# Recognition of a Sulfur Carrier Protein by an Antibody Fv

The surface covered by this antibody lay on the sulfur carrier subunit of molybdopterin synthase from Bacillaceae. It comprised a hydrophobic patch of strands and loops, a largely acidic rim, and the C-terminal tail.

Target sequence: MIKVLLFAHLKDALGKEEVSIDAAGLTIAAVKEKLAADFKLEGLDAVMAAVNEEFADEDTVVTDGDIVAFIPPVSGG

Starting antibody: VH: EVTLKESGPALVKPTQTLTLTCTFSGFSFTAKFLQLGWIRQPPGKALEWLANIDVEDEKYYNPSLKNRLTISKDTSKNQVVLTMTNMDPVDTATYYCARLESGIIVVWGQGTMVTVSS VL: DIQMTQSPSSLSASVGDRVTITCLASEDIDGLVAWYQQKPGKAPKLLIYAAFLRHSGVPSRFSGSGSGTDYTLTISSLQPEDFATYYCQQTSKYPWTFGGGTKVEIK

This is the structural model for those sequences.
């Protein structure tokens, strides 16, 4: 289980500031795919990730108990 | 190690065009959440965002300077270039190249001081 | 554009003091604020992002908090190397905007 922190329109879309998901062992790219499928989201490849407060690449593997923050791109208006 | 290095003239005359080049290394500019950009700081004053560019060549400009700014990239040379037209003494500042993630400035260049005077 | 009003503009403090710097956004920015430290003659460096997440390598005495329009950077026990100028930045909407800075001086 990992904890996912959500901001701005991601928080609004899920109606929560955080969710727990069964995603240990997945890459950040795979976590994004799981969230996109589970919550019908698009454009998550443009969203940056941090794992335990460290900026993460798409290839970073998450482990049980990790805290993953997804921070959306700047709004153009 | 990620590095960003600004190069360009230290002195520019009023009305001239400034061209600054940022050479970057230590990362691949391939992820959609990465951007490269430019921020300036007049001596003793606050920071001001100028422009940024992403991997898909989408470009964002500070609207107060939009008519004067052009940002471009050459990924084969690991370079991002800023052009600023019609320079004025009020544009005297340190210019920083930056690597950004979702608007967060994760890595700053050392900066290059540009003085605009006759 | 979103205006960031940072206060105080300067403060004097002793080593060991708890220092608090505030940043007020002109509209709700959903926690999308970053904090930077800048020493004289140097480029700024990132301290805090997304209001409360500490950038890698930043000492634990630095913390961020806030929500809505009101955000705070706290240094729990000021150290000699912390005398610098601090800036907030909103990352919510283009154009990105910065606070005016807070200079933290010894004494």
């Amino acid at each position: 289980m990992i904890k996912v922190l959500l901001f701005a329109h991601l928080k609004d879309a899920l109606g929560k500031e955080e969710v727990s998901i069964d995603a240990a062992g997945l890459t950040i790219a795979a976590v994004k795919e799981k969230l996109a499928a589970d919550f019908k989201l698009e454009g998550l490849d443009a969203v940056m990730a941090a794992v335990n407060e460290e900026f993460a690449d798409e290839d970073t593997v998450v482990t049980d108990g990790d805290i993953v923050a997804f921070i959306p791109p700047v709004s153009g208006g | 190690e990620v590095t960003l290095k600004e190069s360009g003239p230290a002195l520019v005359k009023p009305t001239q065009t400034l061209t600054l080049t940022c050479t970057f290394s230590g990362f691949s500019f391939t992820a959609k959440f990465l951007q490269l950009g430019w921020i300036r700081q007049p001596p003793g004053k606050a920071l001001e965002w100028l422009a940024n560019i992403d991997v898909e060549d989408e470009k964002y400009y500070n609207p107060s300077l939009k008519n004067r700014l052009t940002i471009s990239k050459d990924t084969s040379k690991n370079q991002v270039v800023l052009t600023m037209t019609n320079m004025d003494p009020v544009d005297t500042a340190t210019y920083y190249c930056a690597r950004l993630e979702s608007g967060i400035i994760v890595v700053w260049g050392q900066g290059t001081m540009v003085t605009v005077s006759s | 554009d979103i205006q960031m009003t940072q206060s105080p503009s300067s403060l004097s403090a002793s080593v060991g003091d708890r220092v608090t710097i505030t940043c007020l956004a002109s509209e709700d920015i959903d926690g999308l604020v970053a904090w930077y430290q800048q020493k004289p003659g140097k480029a700024p460096k990132l301290l805090i992002y997304a209001a409360f997440l500490r950038h890698s390598g930043v000492p634990s005495r630095f913390s961020g908090s806030g929500s809505g329009t009101d955000y705070t950077l706290t240094i729990s026990s000021l150290q000699p190397e912390d005398f610098a100028t601090y800036y907030c930045q909103q990352t919510s909407k283009y154009p990105w905007t910065f606070g005016g800075g807070t200079k933290v001086e010894i004494k």

Initially, the heavy-chain CDR-H3 loop rested on target Met48, Phe55 and Ile71, with CDR-H1 beside target Asp45. The light chain shared the hydrophobic patch, extended to target Phe7, and held the tail at target Val74 and Ser75. Numbering is sequential along each chain and follows no antibody scheme.

Every structure and effect on binding described here came from computation, and none was measured. Each design was compared with its parent sequence, the best obtained up to that point.

## 1. Light-chain D30I

Light-chain Asp30, in CDR-L1, lay against target Ala8 and was replaced by isoleucine. By the model's reckoning, the D30I variant was a far weaker binder than the parent sequence, and it was discarded. It could not be placed reliably on the target. A branched hydrocarbon probably suited this polar edge poorly.

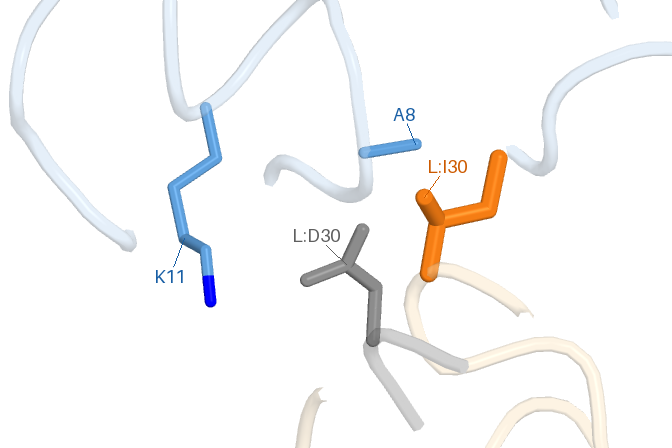
Light-chain D30I is shown with the old side chain in gray, the new one in orange, and target Ala8 and Lys11 in blue. Only one of the repeated predictions is pictured each time, with dashes for its possible hydrogen bonds; the text counts only contacts that most of the models share.

## 2. Heavy-chain V106W

Tryptophan replaced heavy-chain Val106, a CDR-H3 residue touching target Phe55. Variant V106W behaved in the prediction as a severely compromised binder and was dropped. No dependable complex emerged, perhaps because the indole was too large for the already crowded space around that ring.

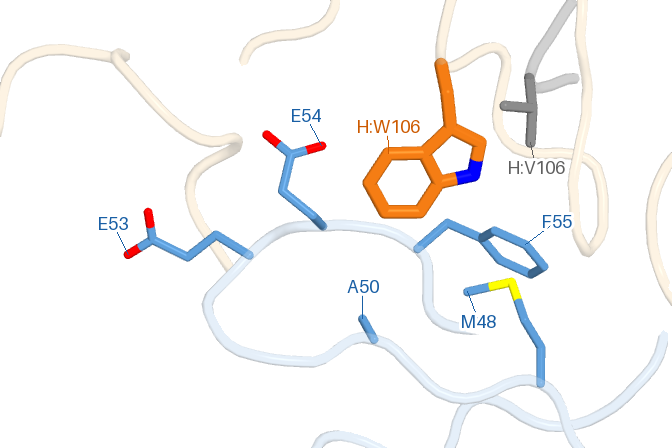
Heavy-chain V106W is shown with target Met48, Ala50, Glu53, Glu54 and Phe55.

## 3. Light-chain L53Q

Light-chain Leu53, in CDR-L2, only grazed target Glu53, Ala69 and Ile71. Had L53Q been adopted, the target would have been held far more weakly, according to the model. The binding geometry became uncertain, and leucine stayed. It may have sheltered the edge of the hydrophobic patch as a polar amide could not.

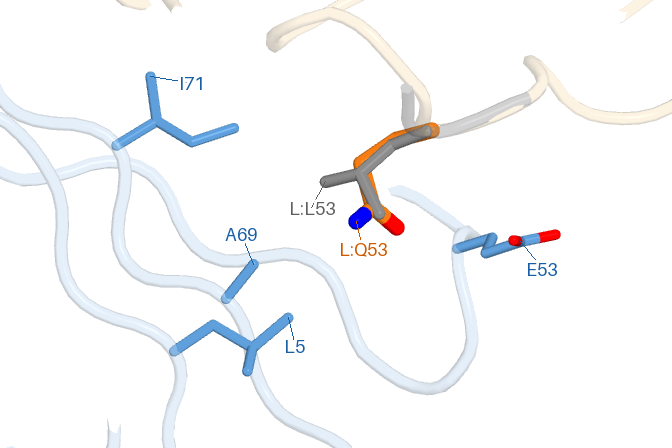
Light-chain L53Q is shown with target Leu5, Glu53, Ala69 and Ile71.

## 4. Heavy-chain I105F

Heavy-chain Ile105, in CDR-H3, had no persistent contact with the target. The model judged the I105F variant a far weaker binder, found no convincing placement for it, and left the parent sequence ahead. Direct contacts did not explain this, although a larger ring might have distorted the loop.

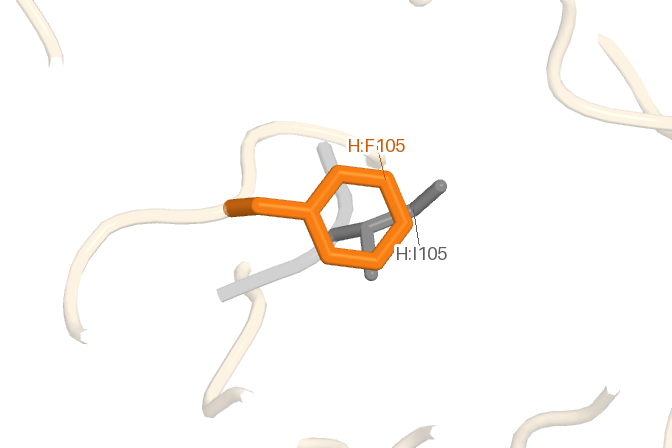
Heavy-chain I105F is shown, with no target residue near enough to draw.

## 5. Light-chain R54N, H55L, K93Y and Y94V

In CDR-L2, light-chain Arg54 made a backbone hydrogen bond to target Glu53, and light-chain His55 touched target Phe55. In CDR-L3, light-chain Lys93 brushed the tail, while light-chain Tyr94 met target Val74 and bonded backbone to backbone with target Ser75. The variant behaved computationally as a badly compromised binder and was rejected. Its orientation was unresolved, and no single mutation could be blamed.

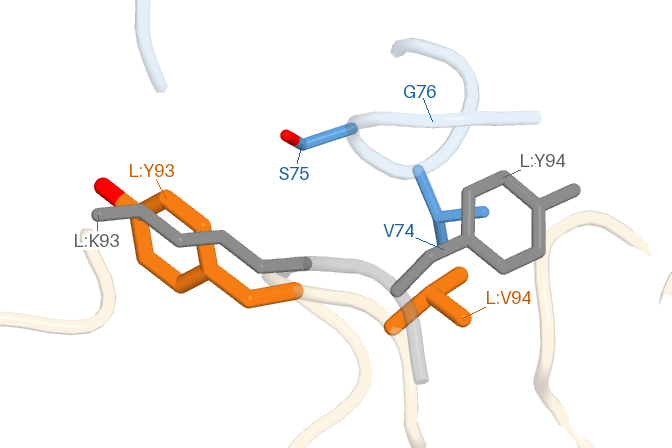
Light-chain Y94V and K93Y are shown with target Val74, Ser75 and Gly76.

## 6. Heavy-chain F33Y

Heavy-chain Phe33, in CDR-H1, rested on target Val47 and Met48. With F33Y, the target was predicted to be held more tightly, and this design became the parent sequence. Tyrosine kept those contacts and added target Ala46, while light-chain Asp30 gained a salt bridge to target Lys11. A hydroxylated ring plausibly suited the boundary between hydrophobic patch and polar rim.

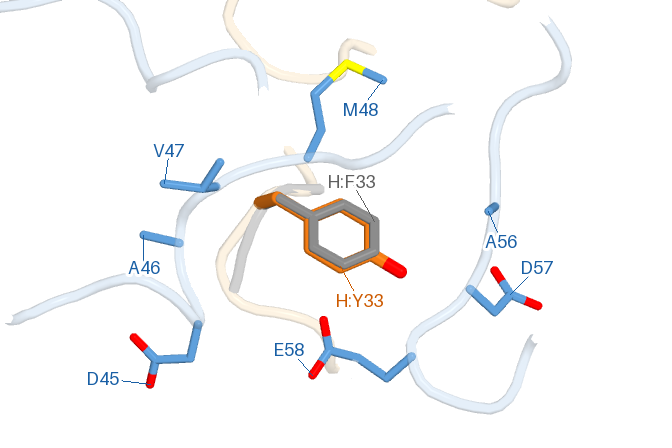
Heavy-chain F33Y is shown with target Asp45 to Met48 and Ala56 to Glu58.

## 7. Heavy-chain Y33I with light-chain D30F, Y49H and L53K

Heavy-chain Tyr33 covered target Ala46 to Met48, and light-chain Asp30 engaged target Ala8 and Lys11. Light-chain Tyr49, in the framework, lay on target Ala50, Phe55 and Ile71 and bonded to the backbone of target Glu53, a residue that light-chain Leu53 also touched. By the model's estimate, the variant was a far weaker binder, and it was set aside. No reliable structure resulted; the combined loss of aromatic packing and a salt bridge may have been responsible.

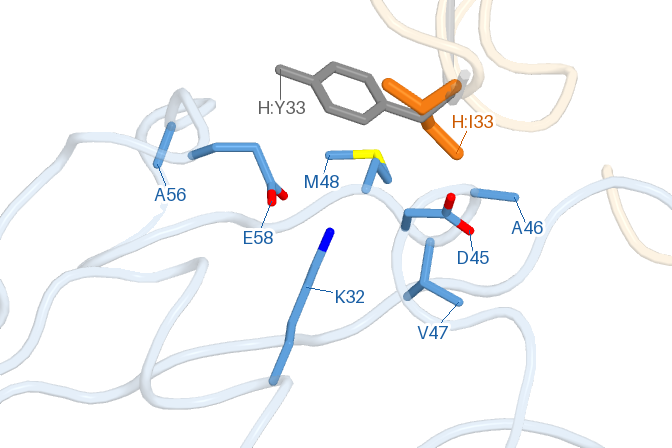
Heavy-chain Y33I is overlaid on the earlier design's pose, with target residues including Ala46, Val47 and Met48.

## 8. Heavy-chain K32P

Heavy-chain Lys32, in CDR-H1, lay along target Asp45 and Ala46 and formed a salt bridge with the aspartate. Variant K32P behaved as a greatly compromised binder in the model and was not retained. Proline touched only target Ala46. Elsewhere, heavy-chain Ser102 left target Met48, and light-chain Arg54 lost its bond to target Glu53. Apparently nothing in this background compensated for the losses.

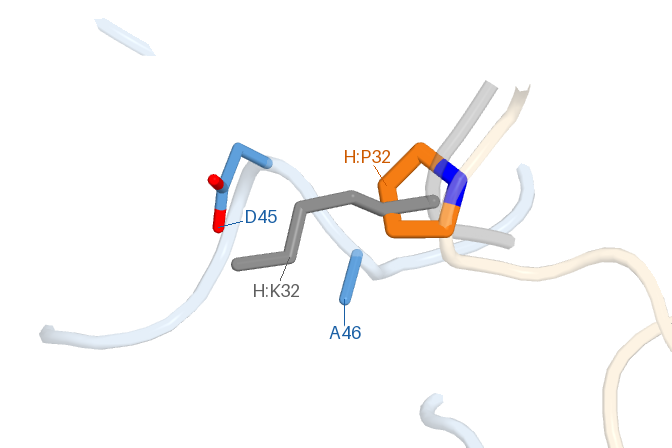
Heavy-chain K32P is shown with target Asp45 and Ala46.

## 9. Heavy-chain K32P and S102A with light-chain D30E and G31K

Heavy-chain Lys32, the partner of target Asp45, was again replaced. Heavy-chain Ser102 touched target Met48 and Ile71 and bonded to the backbone of target Ile71 and Pro72. Light-chain Asp30 engaged target Ala8 and Lys11, whereas light-chain Gly31 had no lasting contact. With all four mutations, the target was expected to be held more tightly, and they entered the parent sequence.

Light-chain Lys31 lay against target Phe7 and formed a salt bridge with target Glu17. Light-chain Glu30 kept target Ala8 but not the bridge to target Lys11. Heavy-chain Ala102 preserved the packing without the hydrogen bonds, and heavy-chain Pro32 touched target Asp45 and Ala46. The new lysine may have offset the cost of proline, but its contribution was not isolated.

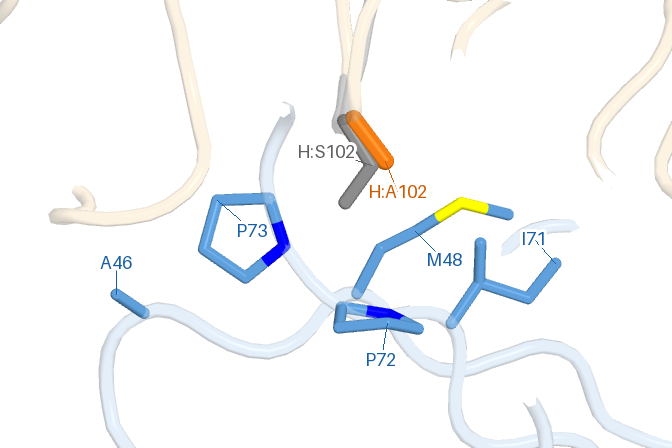
Heavy-chain S102A is shown with target Ala46, Met48, Ile71, Pro72 and Pro73.

## 10. Light-chain T91S

Light-chain Thr91, in CDR-L3, made only glancing contact with target Val74. The model rated the T91S variant a weaker binder, so threonine stayed. Serine made the same faint contact, but light-chain Leu32 left target Phe7, and light-chain Tyr94 lost its backbone bond to target Ser75. The missing methyl group may have braced the neighboring loops.

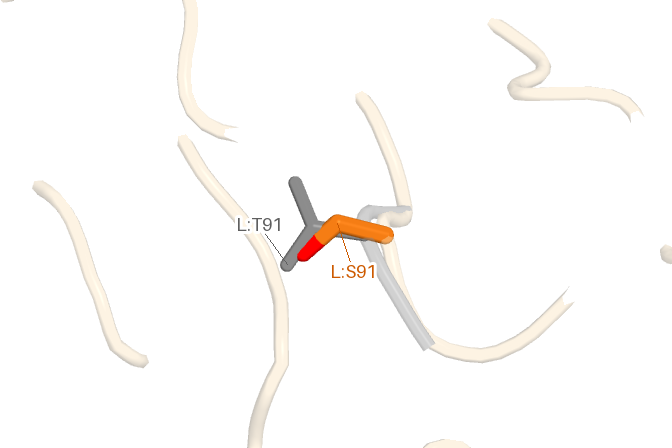
Light-chain T91S is shown, with no target residue close enough to appear.

## 11. Heavy-chain Y33V with light-chain E30Q, R54Y and Y94E

Heavy-chain Tyr33 touched target Ala46, Met48 and Glu58. Light-chain Glu30, Arg54 and Tyr94 engaged target Ala8, Glu53 and the tail, respectively. The variant behaved as a severely compromised binder in the calculation and was discarded. Valine retained target Ala46 and Met48, but the light-chain replacements merely skimmed the surface. Light-chain Lys31 also left target Phe7, and light-chain Ser92 lost its bond to target Ser75, suggesting a general loosening.

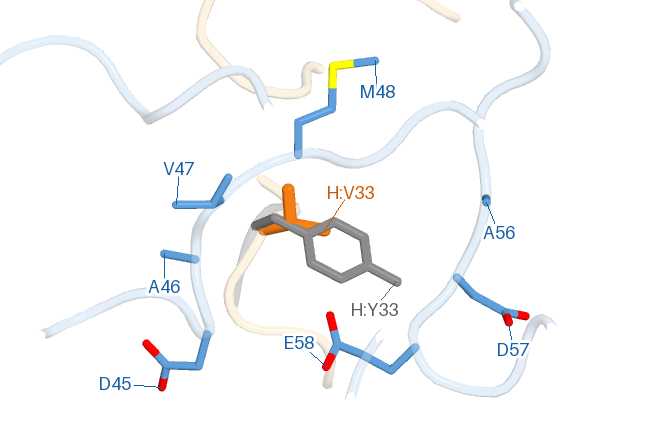
Heavy-chain Y33V is shown with target Asp45 to Met48 and Ala56 to Glu58.

## 12. Light-chain W96L

Light-chain Trp96, in CDR-L3, lay against target Val74. With W96L, the target was predicted to be held more tightly, and the mutation joined the parent sequence. Leucine touched the same valine, so the contacts did not explain the gain. A smaller aliphatic side chain may simply have fitted beside the tail more easily.

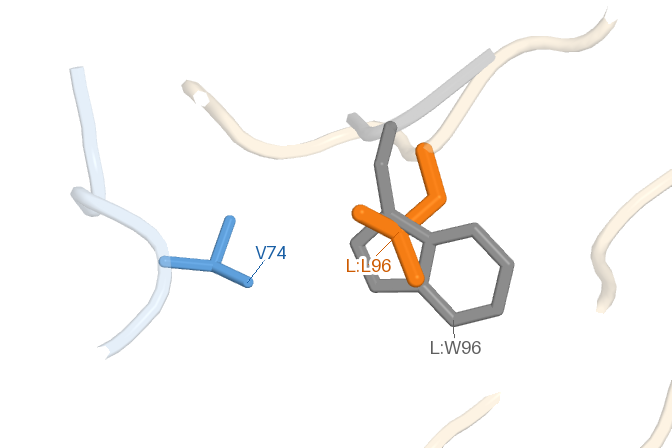
Light-chain W96L is shown with target Val74.

## 13. Heavy-chain G103N and V106W with light-chain R54K and Y94A

Heavy-chain Gly103 grazed target Val74, and heavy-chain Val106 met target Phe55. Light-chain Arg54 bonded to target Glu53, and light-chain Tyr94 held the tail. By the model's reckoning, this variant was a far weaker binder, and the parent sequence stood. No trustworthy arrangement was found. V106W had been damaging alone and might have sufficed, although the other mutations could have contributed.

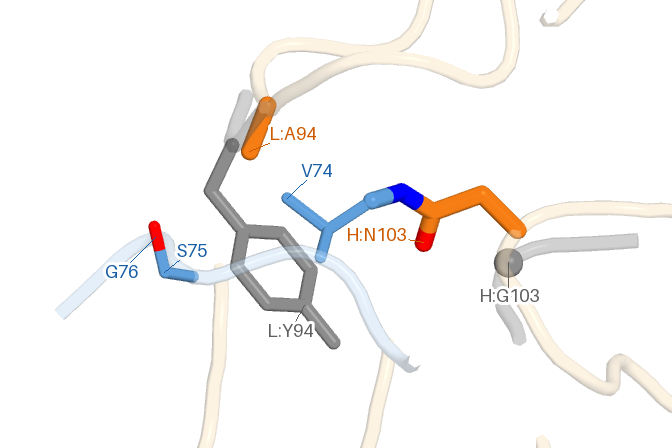
Light-chain Y94A and heavy-chain G103N are shown with target Val74, Ser75 and Gly76.

## 14. Heavy-chain D54N and A102S with light-chain L53F and S92D

Heavy-chain Asp54, in CDR-H2, had no stable target contact, while heavy-chain Ala102 touched target Met48 and Ile71. Light-chain Leu53 met target Glu53, and light-chain Ser92 bonded to target Ser75. The variant behaved as a compromised binder in the prediction and was not kept.

Heavy-chain Ser102 bonded to the backbone of target Ile71, light-chain Asp92 added hydrogen bonding to target Ser75, and light-chain Glu30 paired with target Lys11. Light-chain Phe53 spread onto target Leu5 and Ala69. However, light-chain Phe52 lost target Leu5 and Phe7, and light-chain Arg54 lost target Glu53. The new ring may have displaced its neighbors.

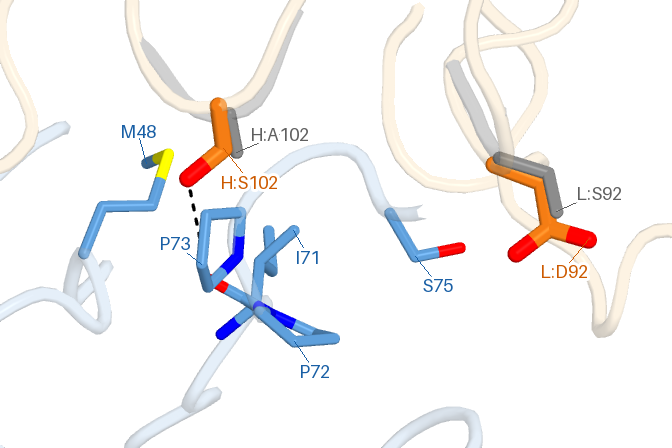
Heavy-chain A102S and light-chain S92D are shown with target Met48, Ile71, Pro72, Pro73 and Ser75.

## 15. Heavy-chain A31K

Heavy-chain Ala31, in CDR-H1, made no sustained contact. Had A31K been adopted, the target would have been held about equally tightly in the model, so the parent sequence remained. Lysine formed a salt bridge with target Asp57, heavy-chain Tyr33 bonded to the same aspartate, and light-chain Leu32 reached target Pro72. Meanwhile, heavy-chain Pro32 left target Asp45 and Ala46, and heavy-chain Tyr33 also left the alanine. Gains and losses apparently cancelled.

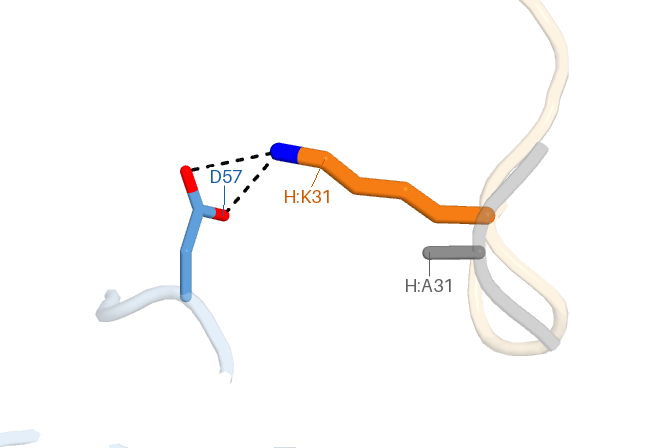
Heavy-chain A31K is shown with target Asp57.

## 16. Light-chain S92F

Light-chain Ser92 bonded backbone to backbone with target Ser75. The model found the S92F variant about as good a binder as the parent sequence, which was retained. The bond survived, and light-chain Glu30 gained a salt bridge to target Lys11. A main-chain interaction presumably depended little on the side chain.

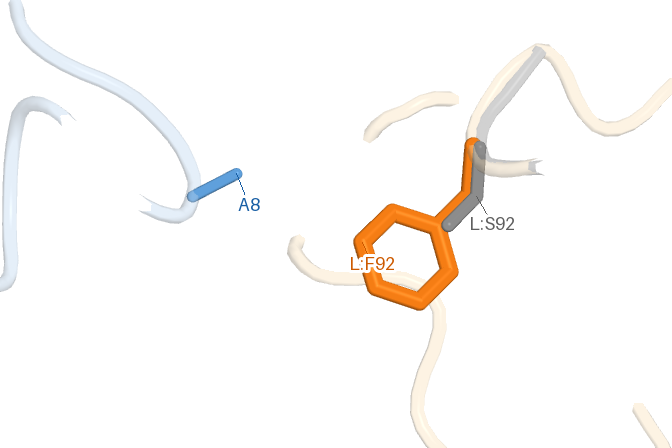
Light-chain S92F is shown with target Ala8.

## 17. Heavy-chain E101L

Heavy-chain Glu101, in CDR-H3, lay across target Met48 and Phe55. Variant E101L behaved computationally as roughly equivalent to the parent sequence and was not carried forward. Leucine kept these contacts, suggesting that packing mattered more here than charge. Elsewhere, contacts with target Val47 and Pro72 appeared, while heavy-chain Pro32 left target Asp45 and heavy-chain Ala102 left target Ile71.

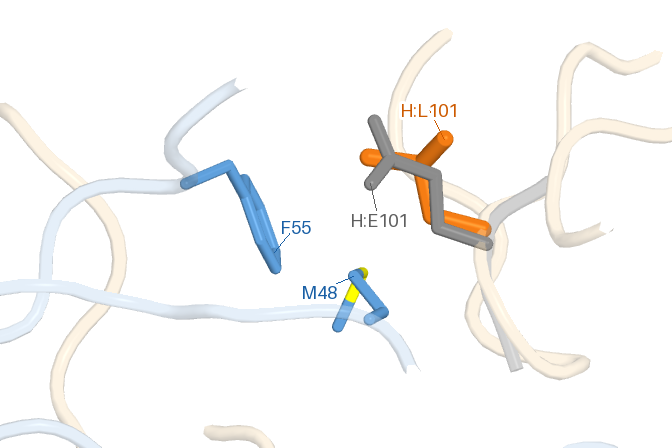
Heavy-chain E101L is shown with target Met48 and Phe55.

## The resulting antibody and the target's preferences

Design 12 was the best overall, with a confidently modelled interface and far better predicted binding than the starting antibody. It carried heavy-chain K32P, F33Y and S102A, together with light-chain D30E, G31K and W96L.

Final antibody: VH: EVTLKESGPALVKPTQTLTLTCTFSGFSFTAPYLQLGWIRQPPGKALEWLANIDVEDEKYYNPSLKNRLTISKDTSKNQVVLTMTNMDPVDTATYYCARLEAGIIVVWGQGTMVTVSS VL: DIQMTQSPSSLSASVGDRVTITCLASEDIEKLVAWYQQKPGKAPKLLIYAAFLRHSGVPSRFSGSGSGTDYTLTISSLQPEDFATYYCQQTSKYPLTFGGGTKVEIK

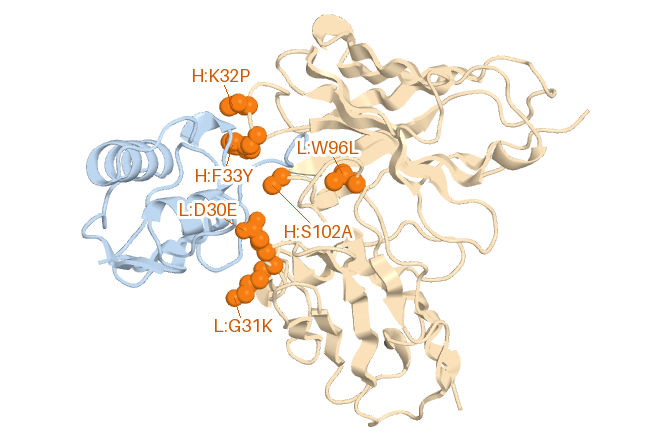
The final complex is shown with the target in pale blue, the antibody in pale orange, and side chains that differ from the start as orange spheres.

The predictions favored a closely fitted, largely nonpolar center. Heavy-chain Glu101, Ile104 and Val106 and light-chain Leu46, Tyr49 and His55 surrounded target Phe55, while heavy-chain Tyr33 and Ala102 covered target Met48. Tyrosine was preferred to phenylalanine at heavy-chain position 33, and either glutamate or leucine served at heavy-chain position 101.

Along the tail, they favored leucine over tryptophan at light-chain position 96, with light-chain Tyr94 against target Val74 and backbone bonds from light-chain positions 92 and 94 to target Ser75. Near target Phe7, the preferred light chain had an acidic residue at position 30, an aromatic ring at 52, and a lysine at 31 reaching target Glu17, although that lysine was tested only in combination.

The predictions disfavored bulky aromatics at heavy-chain positions 105 and 106, and proline at heavy-chain position 32 without its accompanying mutations. In the light chain, they disfavored isoleucine at position 30, glutamine at 53 and serine at 91. Residues with little direct contact could still be worth preserving, and added salt bridges at the rim did not by themselves ensure tighter predicted binding.